# Side-chain preferences at a nanobody–TusD interface

## The starting interface

The starting design is a nanobody that straddles a helix and a strand of its target, the sulfurtransferase TusD from insect endosymbionts. Nothing here was assayed: every structure and effect on binding is a model's prediction.

Target sequence: MILNYCMMVNSPAYGKQQTKTALQFAKTLLKCNHHINTIFFYQDGVTNANCLHTSASDEINIVLAWCQLAQKFKIKLNICVSASIRRGIINTEQTKLFNIKNTSSGNIQPDFNLVGLGSFAQELFICNRFIQF

Starting nanobody, numbered sequentially rather than by an antibody scheme: QVQLQESGGGLVQAGGSLRLSCAASGIDFRNNLSAWYRQTPGKQRERIAIILLGGVSAYVDSVKGRFTISRDDAKNTMYLQMNSLIPEDTAVYYCNLEEGKPGRFGEFWGRGTQVTVSS

Predicted complex (target, then binder):
């Protein structure tokens, strides 16, 4: 049976194992021919969309790993707009809208989309399973 | 052991209100996806309202504006306030809790409570 998953990632890109576990879980689901409709990054999880992260030479670049997975399997990568703003994860339009003077552009990896939690809640009606990290 | 216990069902006149409750033991509503479902005879069980860990709720169109899902985390109890009831709302209503963590997936159901809306 093929299942449609919605994933929520609350854990930051680095500093905790939960995000690495989430990435491996997503890869395993896709190898098993299940579908992931959306990966929603919430709370500290919005840091997974920060394109300014660099990884050590012996570490996975988590941000790029999410992007490669999503592009290959057409997965929506959504980040919570309020959690992102609060954590300094913004796009170019927001730098202008909020009159942020220390940067001319934002730091959101282009593959990620800003959405509200309400939009994600509506998606849960069409997912078979919801998994959190 | 996880248990979900619904209460508050019964017979009500069209236009009336009811409040359903679901008390949980062995698992918390906080930090999990919680929902109310309903089922009419001969149809599949329908998810009608959900509440997320942040308190954000969503509803199917047929109940928007009439039903309100809520949660009291201190009592570990979920509620469904049903207003402006119509005969089409007649169904068995089920409490549902979905635990979706790495290595721990579980879907838990109450026994259901009958709601009957008379014309």
């Amino acid at each position: 049976m093929i299942l449609n998953y919605c994933m929520m990632v609350n854990s930051p890109a680095y500093g905790k194992q939960q995000t690495k576990t989430a990435l491996q879980f997503a890869k395993t689901l896709l190898k098993c021919n299940h579908h992931i409709n959306t990966i929603f990054f919430y709370q500290d999880g919005v840091t997974n969309a920060n394109c300014l992260h660099t990884s050590a030479s012996d570490e996975i670049n988590i941000v790029l790993a999410w992007c490669q997975l999503a592009q290959k399997f057409k997965i929506k990568l959504n980040i919570c707009v309020s959690a992102s703003i609060r954590r300094g994860i913004i796009n170019t339009e927001q730098t202008k809208l909020f009159n942020i003077k220390n940067t001319s552009s934002g730091n959101i990896q282009p593959d990620f989309n800003l959405v509200g939690l309400g939009s994600f809640a509506q998606e849960l009606f069409i997912c078979n399973r919801f998994i959190q990290f | 052991q996880v248990q979900l216990q619904e209460s508050g069902g019964g017979l009500v006149q069209a236009g009336g209100s009811l409040r359903l409750s679901c008390a949980a033991s062995g698992i918390d509503f906080r930090n999990n996806l919680s929902a109310w479902y309903r089922q009419t005879p001969g149809k599949q069980r329908e998810r009608i309202a959900i509440i997320l860990l942040g308190g954000v709720s969503a509803y199917v169109d047929s109940v928007k504006g009439r039903f309100t899902i809520s949660r009291d985390d201190a009592k570990n109890t979920m509620y469904l306030q049903m207003n402006s009831l119509i005969p089409e709302d007649t169904a068995v209503y089920y409490c549902n809790l979905e635990e979706g963590k790495p290595g721990r997936f579980g879907e838990f159901w109450g026994r259901g409570t009958q709601v009957t809306v008379s014309s």

The binder's CDR2 and nearby framework cover the target's helix from Leu117 to Phe125, while CDR3 follows the target's strand from Arg129 to Phe133. CDR1 touches both. Each mutant is compared with the incumbent, the best design so far.

## The CDR3 flank and the hydrophobic centre

The first mutant is Phe105→Trp, at a CDR3 residue lying against the target's Arg129 and Ile131. The modelled complex appears more stable, and the mutant becomes the incumbent. Tryptophan keeps both partners, probably covering them more fully with its larger ring. Elsewhere, the binder's Leu52, Leu53 and Glu98 gain packing against the target's Phe120, Met8 and Phe130, respectively.

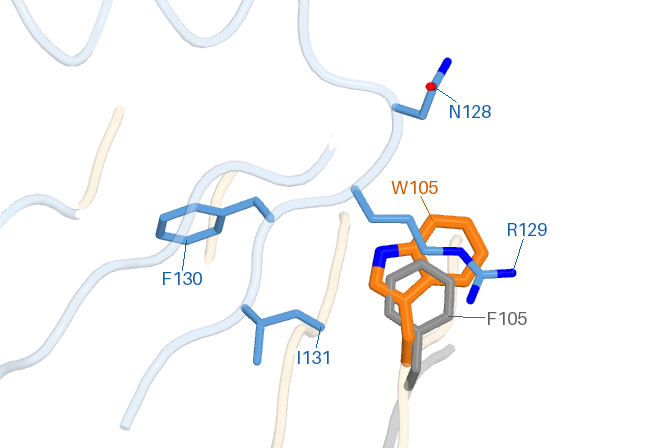
Phe105→Trp beside target Arg129 and Ile131, with the old side chain gray, the new one orange and the target blue. Dashes in these pictures mark polar contacts in a single prediction; the text follows the consensus of the predictions, so the two can differ.

Asn31→Ser alters a CDR1 residue whose backbone hydrogen-bonds to the target's Gln132. Predicted affinity is essentially unchanged, and the incumbent stays. The bond survives, as might be expected of one that needs no side chain, although the binder's Leu53 leaves the target's Met8.

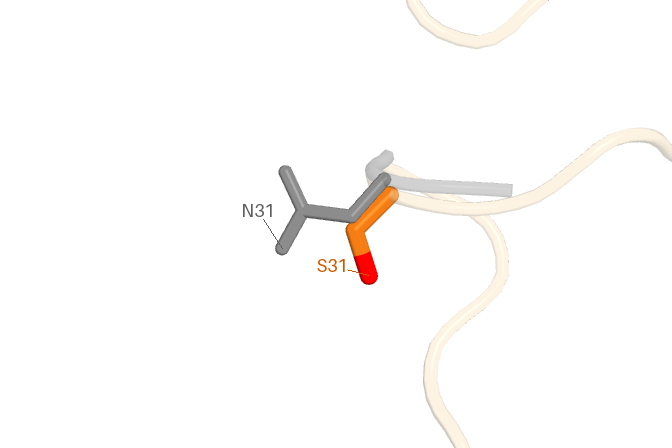
Asn31→Ser, with no target residue near enough to draw.

Trp105→Ala removes the ring resting on the target's Arg129 and Ile131. This mutant is modelled as a far weaker binder. Alanine makes no lasting contact, its methyl group presumably being too short, and the binder's Ala58 also loses the target's Gln122.

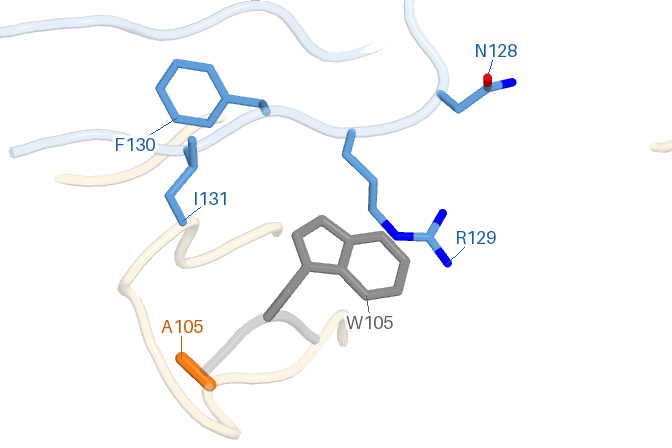
Trp105→Ala near target Arg129 and Ile131.

Leu52→Tyr replaces a CDR2 side chain nestled among the target's Leu117, Phe120, Leu124 and Phe130. The predicted effect on binding is strongly unfavorable. No reliable pose emerges, so contacts cannot be assigned, but a rigid, hydroxyl-tipped ring may not fit this nonpolar site.

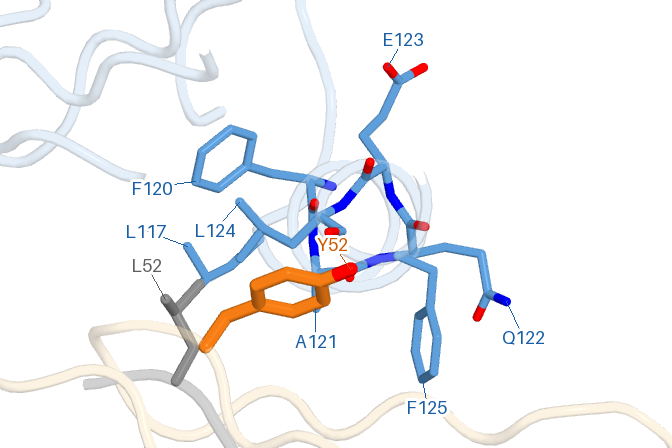
Leu52→Tyr, overlaid on the earlier pose, near target Leu117, Phe120 and Leu124.

Leu33→Met changes the CDR1 residue touching the target's Leu124 and Phe130. The computed complex appears about as stable as the incumbent, which is retained. Flexible and similarly hydrophobic, methionine seems to fill the same space and keeps both contacts, though the binder's Ile50 loses the target's Ala121.

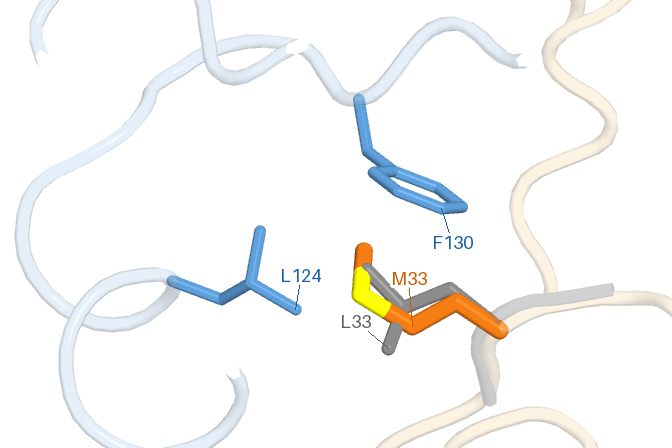
Leu33→Met beside target Leu124 and Phe130.

Trp105→Asn puts a small amide in place of the ring on the target's Arg129 and Ile131. The substitution lowers predicted affinity. Asparagine finds no stable partner, again suggesting a need for a broad side chain. The binder's Ala58 and Glu98 lose some packing, while its Glu99 gains a backbone hydrogen bond to the target's Gln132 and its Pro102 meets the target's Phe25, which may explain why the penalty is milder than with alanine.

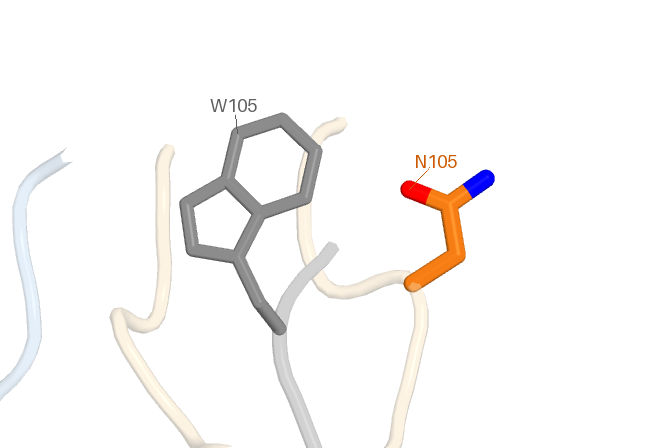
Trp105→Asn, with the old binder overlaid on the new pose and no target residue near enough to draw.

Leu52→Ile shifts the branch point of the side chain contacting the target's Leu117, Phe120, Leu124 and Phe130. The mutant is predicted to bind more strongly and becomes the incumbent. Isoleucine settles on the target's Ala121 and Leu124; the binder's Leu53 picks up target Leu117, and its Leu33 loses target Leu124. These exchanges do not clearly explain the gain, though a compact, β-branched shape may suit the helix surface.

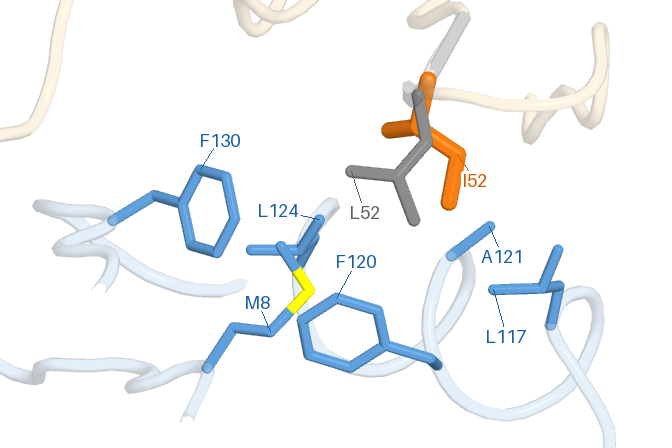
Leu52→Ile near target Leu117, Phe120, Ala121, Leu124 and Phe130.

Leu33→Ile makes the same exchange in CDR1, where leucine now touches only the target's Phe130. The computed effect is markedly unfavorable. That contact persists and the binder's Glu98 reaches target Arg129, but the binder's Ile50, Leu53 and Ala58 each lose a partner on the helix. Since leucine and methionine are both tolerated, branching next to the backbone may be what disturbs the seating of CDR2.

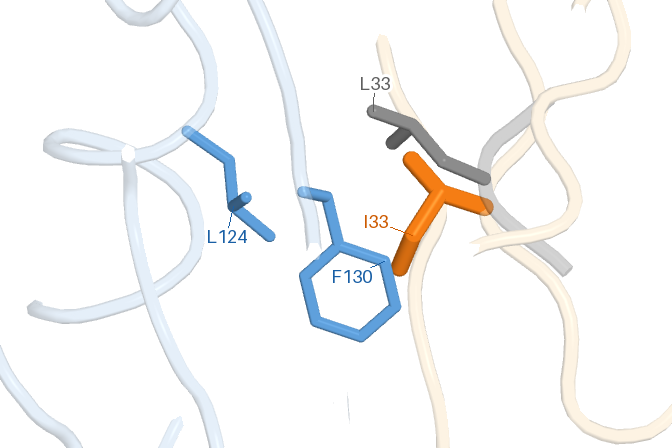
Leu33→Ile beside target Leu124 and Phe130.

## The CDR3 backbone along the target strand

The next mutant combines Ala58→Leu, Glu98→Gln, Gly100→Tyr and Lys101→Trp. In the incumbent, Ala58 sits on the target's Ala121, Gln122 and Phe125, and Glu98 hydrogen-bonds to the backbone of target Phe130. Gly100 pairs backbone to backbone with target Gln132, while Lys101 only grazes target Ile131 and Gln132. The modelled complex appears far less stable and has no well-defined pose. Crowding is plausible, but this mutant cannot show where.

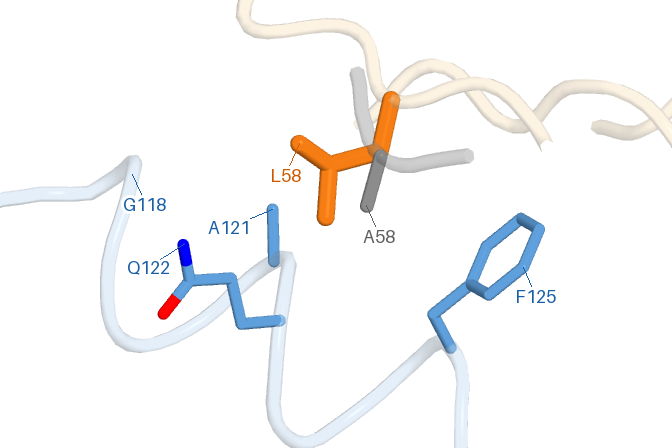
Ala58→Leu near target Ala121, Gln122 and Phe125.

Gly100→Tyr is then made alone, at the residue paired with the backbone of the target's Gln132. Predicted affinity falls sharply. The pose is again uncertain, so this substitution could suffice to explain the preceding result. The close approach of the two backbones probably leaves no room for a ring.

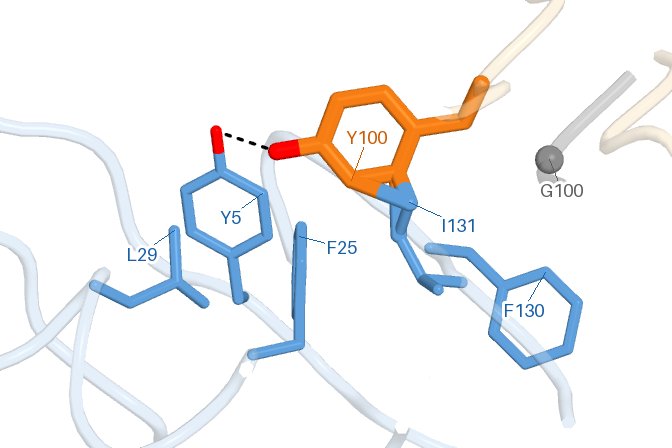
Gly100→Tyr near target Tyr5, Phe25, Leu29, Phe130 and Ile131.

Gly100→Ser adds a much smaller side chain at the same junction with the target's Gln132. This mutant is modelled as a weaker binder. Serine keeps a backbone hydrogen bond to that residue, adds one to the backbone of target Phe130, and packs along target Phe130 to Gln132. The extra contacts do not explain the loss; the loop may need the close fit or backbone angles that glycine allows.

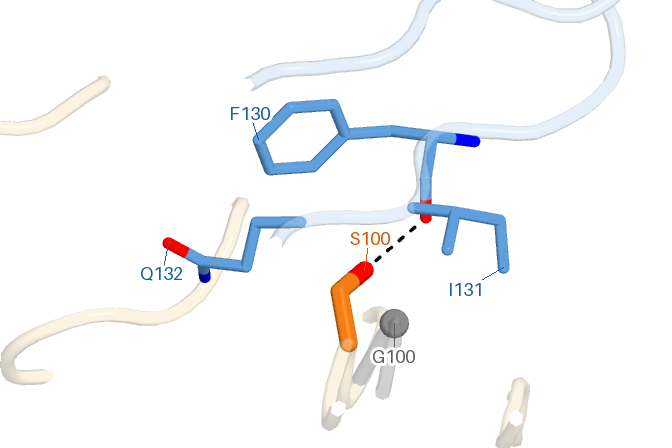
Gly100→Ser beside target Phe130, Ile131 and Gln132.

Leu33→Phe, Ile52→Val, Gly100→Asn and Pro102→Ala come together. The old residues contact, respectively, the target's Phe130, its Ala121 and Leu124, its Gln132 backbone, and its Phe133. The predicted effect is strongly unfavorable. Every position keeps its partners and some gain more, but the binder's Glu98 loses its hydrogen bond to target Phe130, and its Leu53 leaves target Leu117. Replacing glycine is a reasonable suspect, although no substitution is isolated.

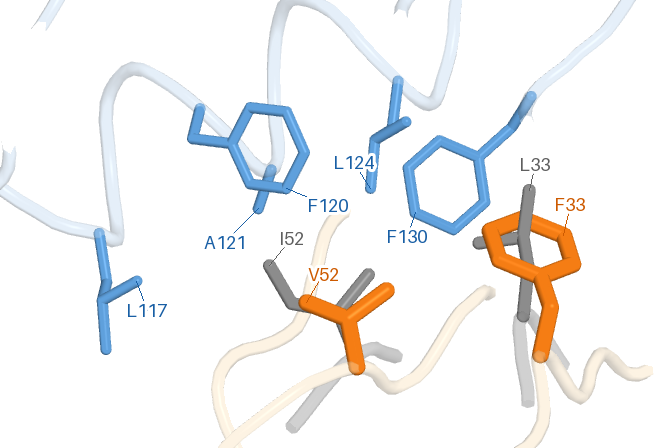
Ile52→Val and Leu33→Phe near target Ala121, Leu124 and Phe130.

## CDR2 and the neighbouring loops

Another mutant carries Leu53→His, Gly54→Glu, Ser57→Ala and Pro102→Gly. Beforehand, Leu53 lies on the target's Met8, Tyr42 and Leu117, Gly54 has no lasting contact, Ser57 brushes target Ala121, and Pro102 rests on target Phe133. The computed complex appears more stable, and all four substitutions pass into the incumbent.

His53 packs against the target's Met8, Tyr42 and Phe130 and hydrogen-bonds to its Gln132. Glu54 hydrogen-bonds to target Tyr42 and touches target Leu117, while Ala57 remains peripheral. Gly102, which unlike proline has a backbone NH, pairs with the backbone of target Gln132. The binder's Leu33 also regains target Leu124. The new hydrogen bonds plausibly help, but the credit cannot be divided.

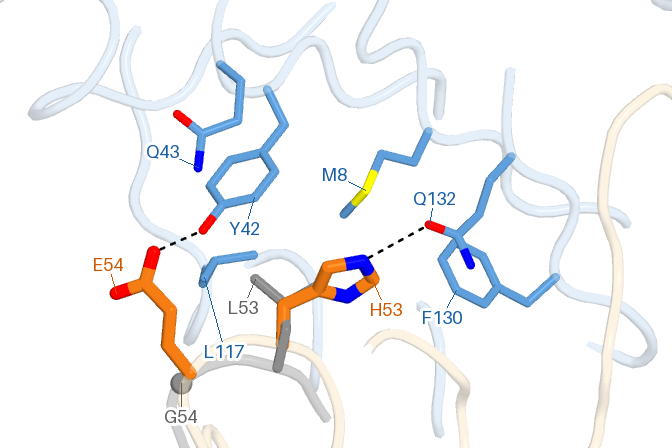
Leu53→His and Gly54→Glu near target Met8, Tyr42, Leu117, Phe130 and Gln132.

Asn31→Phe, Leu33→Tyr, Ile50→Leu and Gly102→Pro follow as a group. Asn31 and Gly102 bond through their backbones to the target's Gln132, Leu33 touches its Leu124 and Phe130, and Ile50 covers its Ala121, Leu124 and Phe125. Predicted affinity drops steeply. Tyr33 and Leu50 keep their partners and Pro102 returns to target Phe133, but both bonds to Gln132 disappear, and the binder's Ile52 loses target Leu124. Those losses may be responsible, though no single substitution can be blamed.

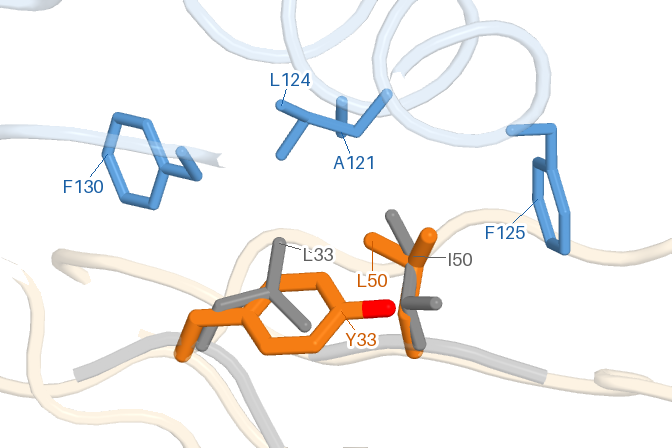
Ile50→Leu and Leu33→Tyr near target Ala121, Leu124, Phe125 and Phe130.

A further mutant joins Ala58→Ile, Tyr59→Ile, Gly100→Phe and Gly102→Lys. Ala58 lies against the target's Ala121, Gln122 and Phe125, Tyr59 skims its Phe125, and both glycines pair with its Gln132 backbone. The mutant is modelled as a far weaker binder. No dependable pose is found, echoing the earlier result with a ring at position 100, although the other substitutions may contribute.

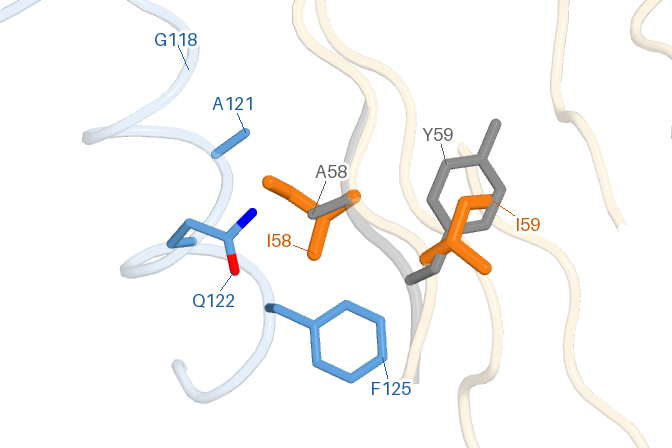
Ala58→Ile and Tyr59→Ile, overlaid on the earlier pose, near target Ala121, Gln122 and Phe125.

Tyr59→Phe removes the hydroxyl from a residue only marginally in touch with the target's Phe125. The predicted effect is negligible, and the incumbent stands. Phenylalanine is equally peripheral, so the hydroxyl probably contributes little.

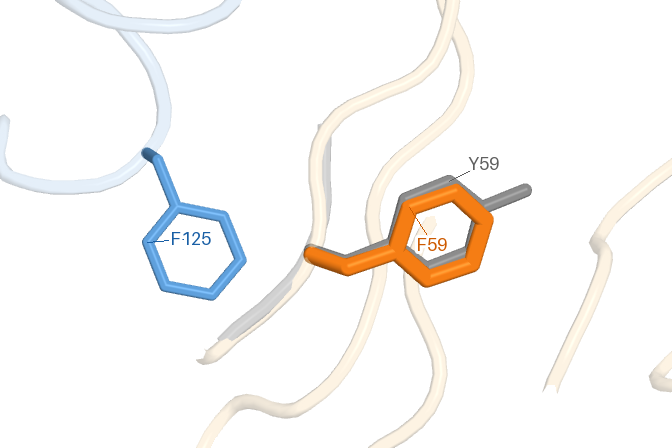
Tyr59→Phe beside target Phe125.

## What the target wants

The best design carries Ile52, His53, Glu54, Ala57, Gly102 and Trp105. It has a confidently modelled interface and is predicted to bind far better than the starting nanobody.

Final sequence: QVQLQESGGGLVQAGGSLRLSCAASGIDFRNNLSAWYRQTPGKQRERIAIIIHEGVAAYVDSVKGRFTISRDDAKNTMYLQMNSLIPEDTAVYYCNLEEGKGGRWGEFWGRGTQVTVSS

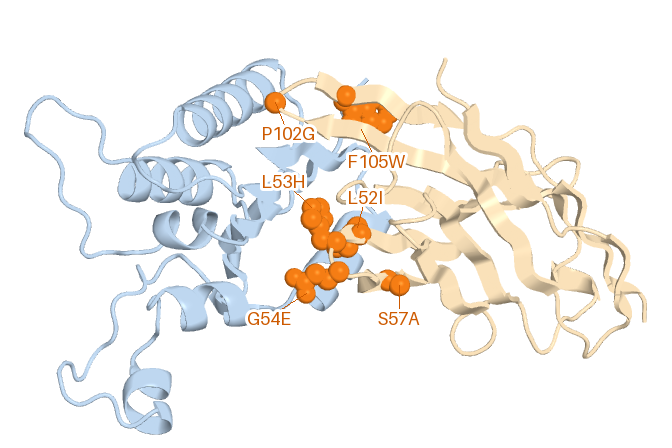
The final complex, with the target pale blue, the binder pale orange and side chains that differ from the start as orange spheres.

On the target's helix and adjoining Phe130, the predictions favor modest hydrophobic side chains: isoleucine at binder position 52, and leucine or methionine at 33. The binder's Arg47, Ile50, Val56, Ala58 and Val60 complete this face, though none was varied alone. Beside it, the binder's His53 and Glu54 supply hydrogen bonds to target Gln132 and Tyr42, but are supported only as part of a group.

Along the target's strand, the predictions favor a large aromatic at binder position 105, preferably tryptophan, and glycine at 100. The favored design also keeps the binder's Glu98 bonded to the backbone of target Phe130, and the binder's backbone at 31, 100 and 102 bonded to target Gln132. The substitutions to avoid are small residues at 105, tyrosine at 52, isoleucine at 33, and even a small side chain at 100.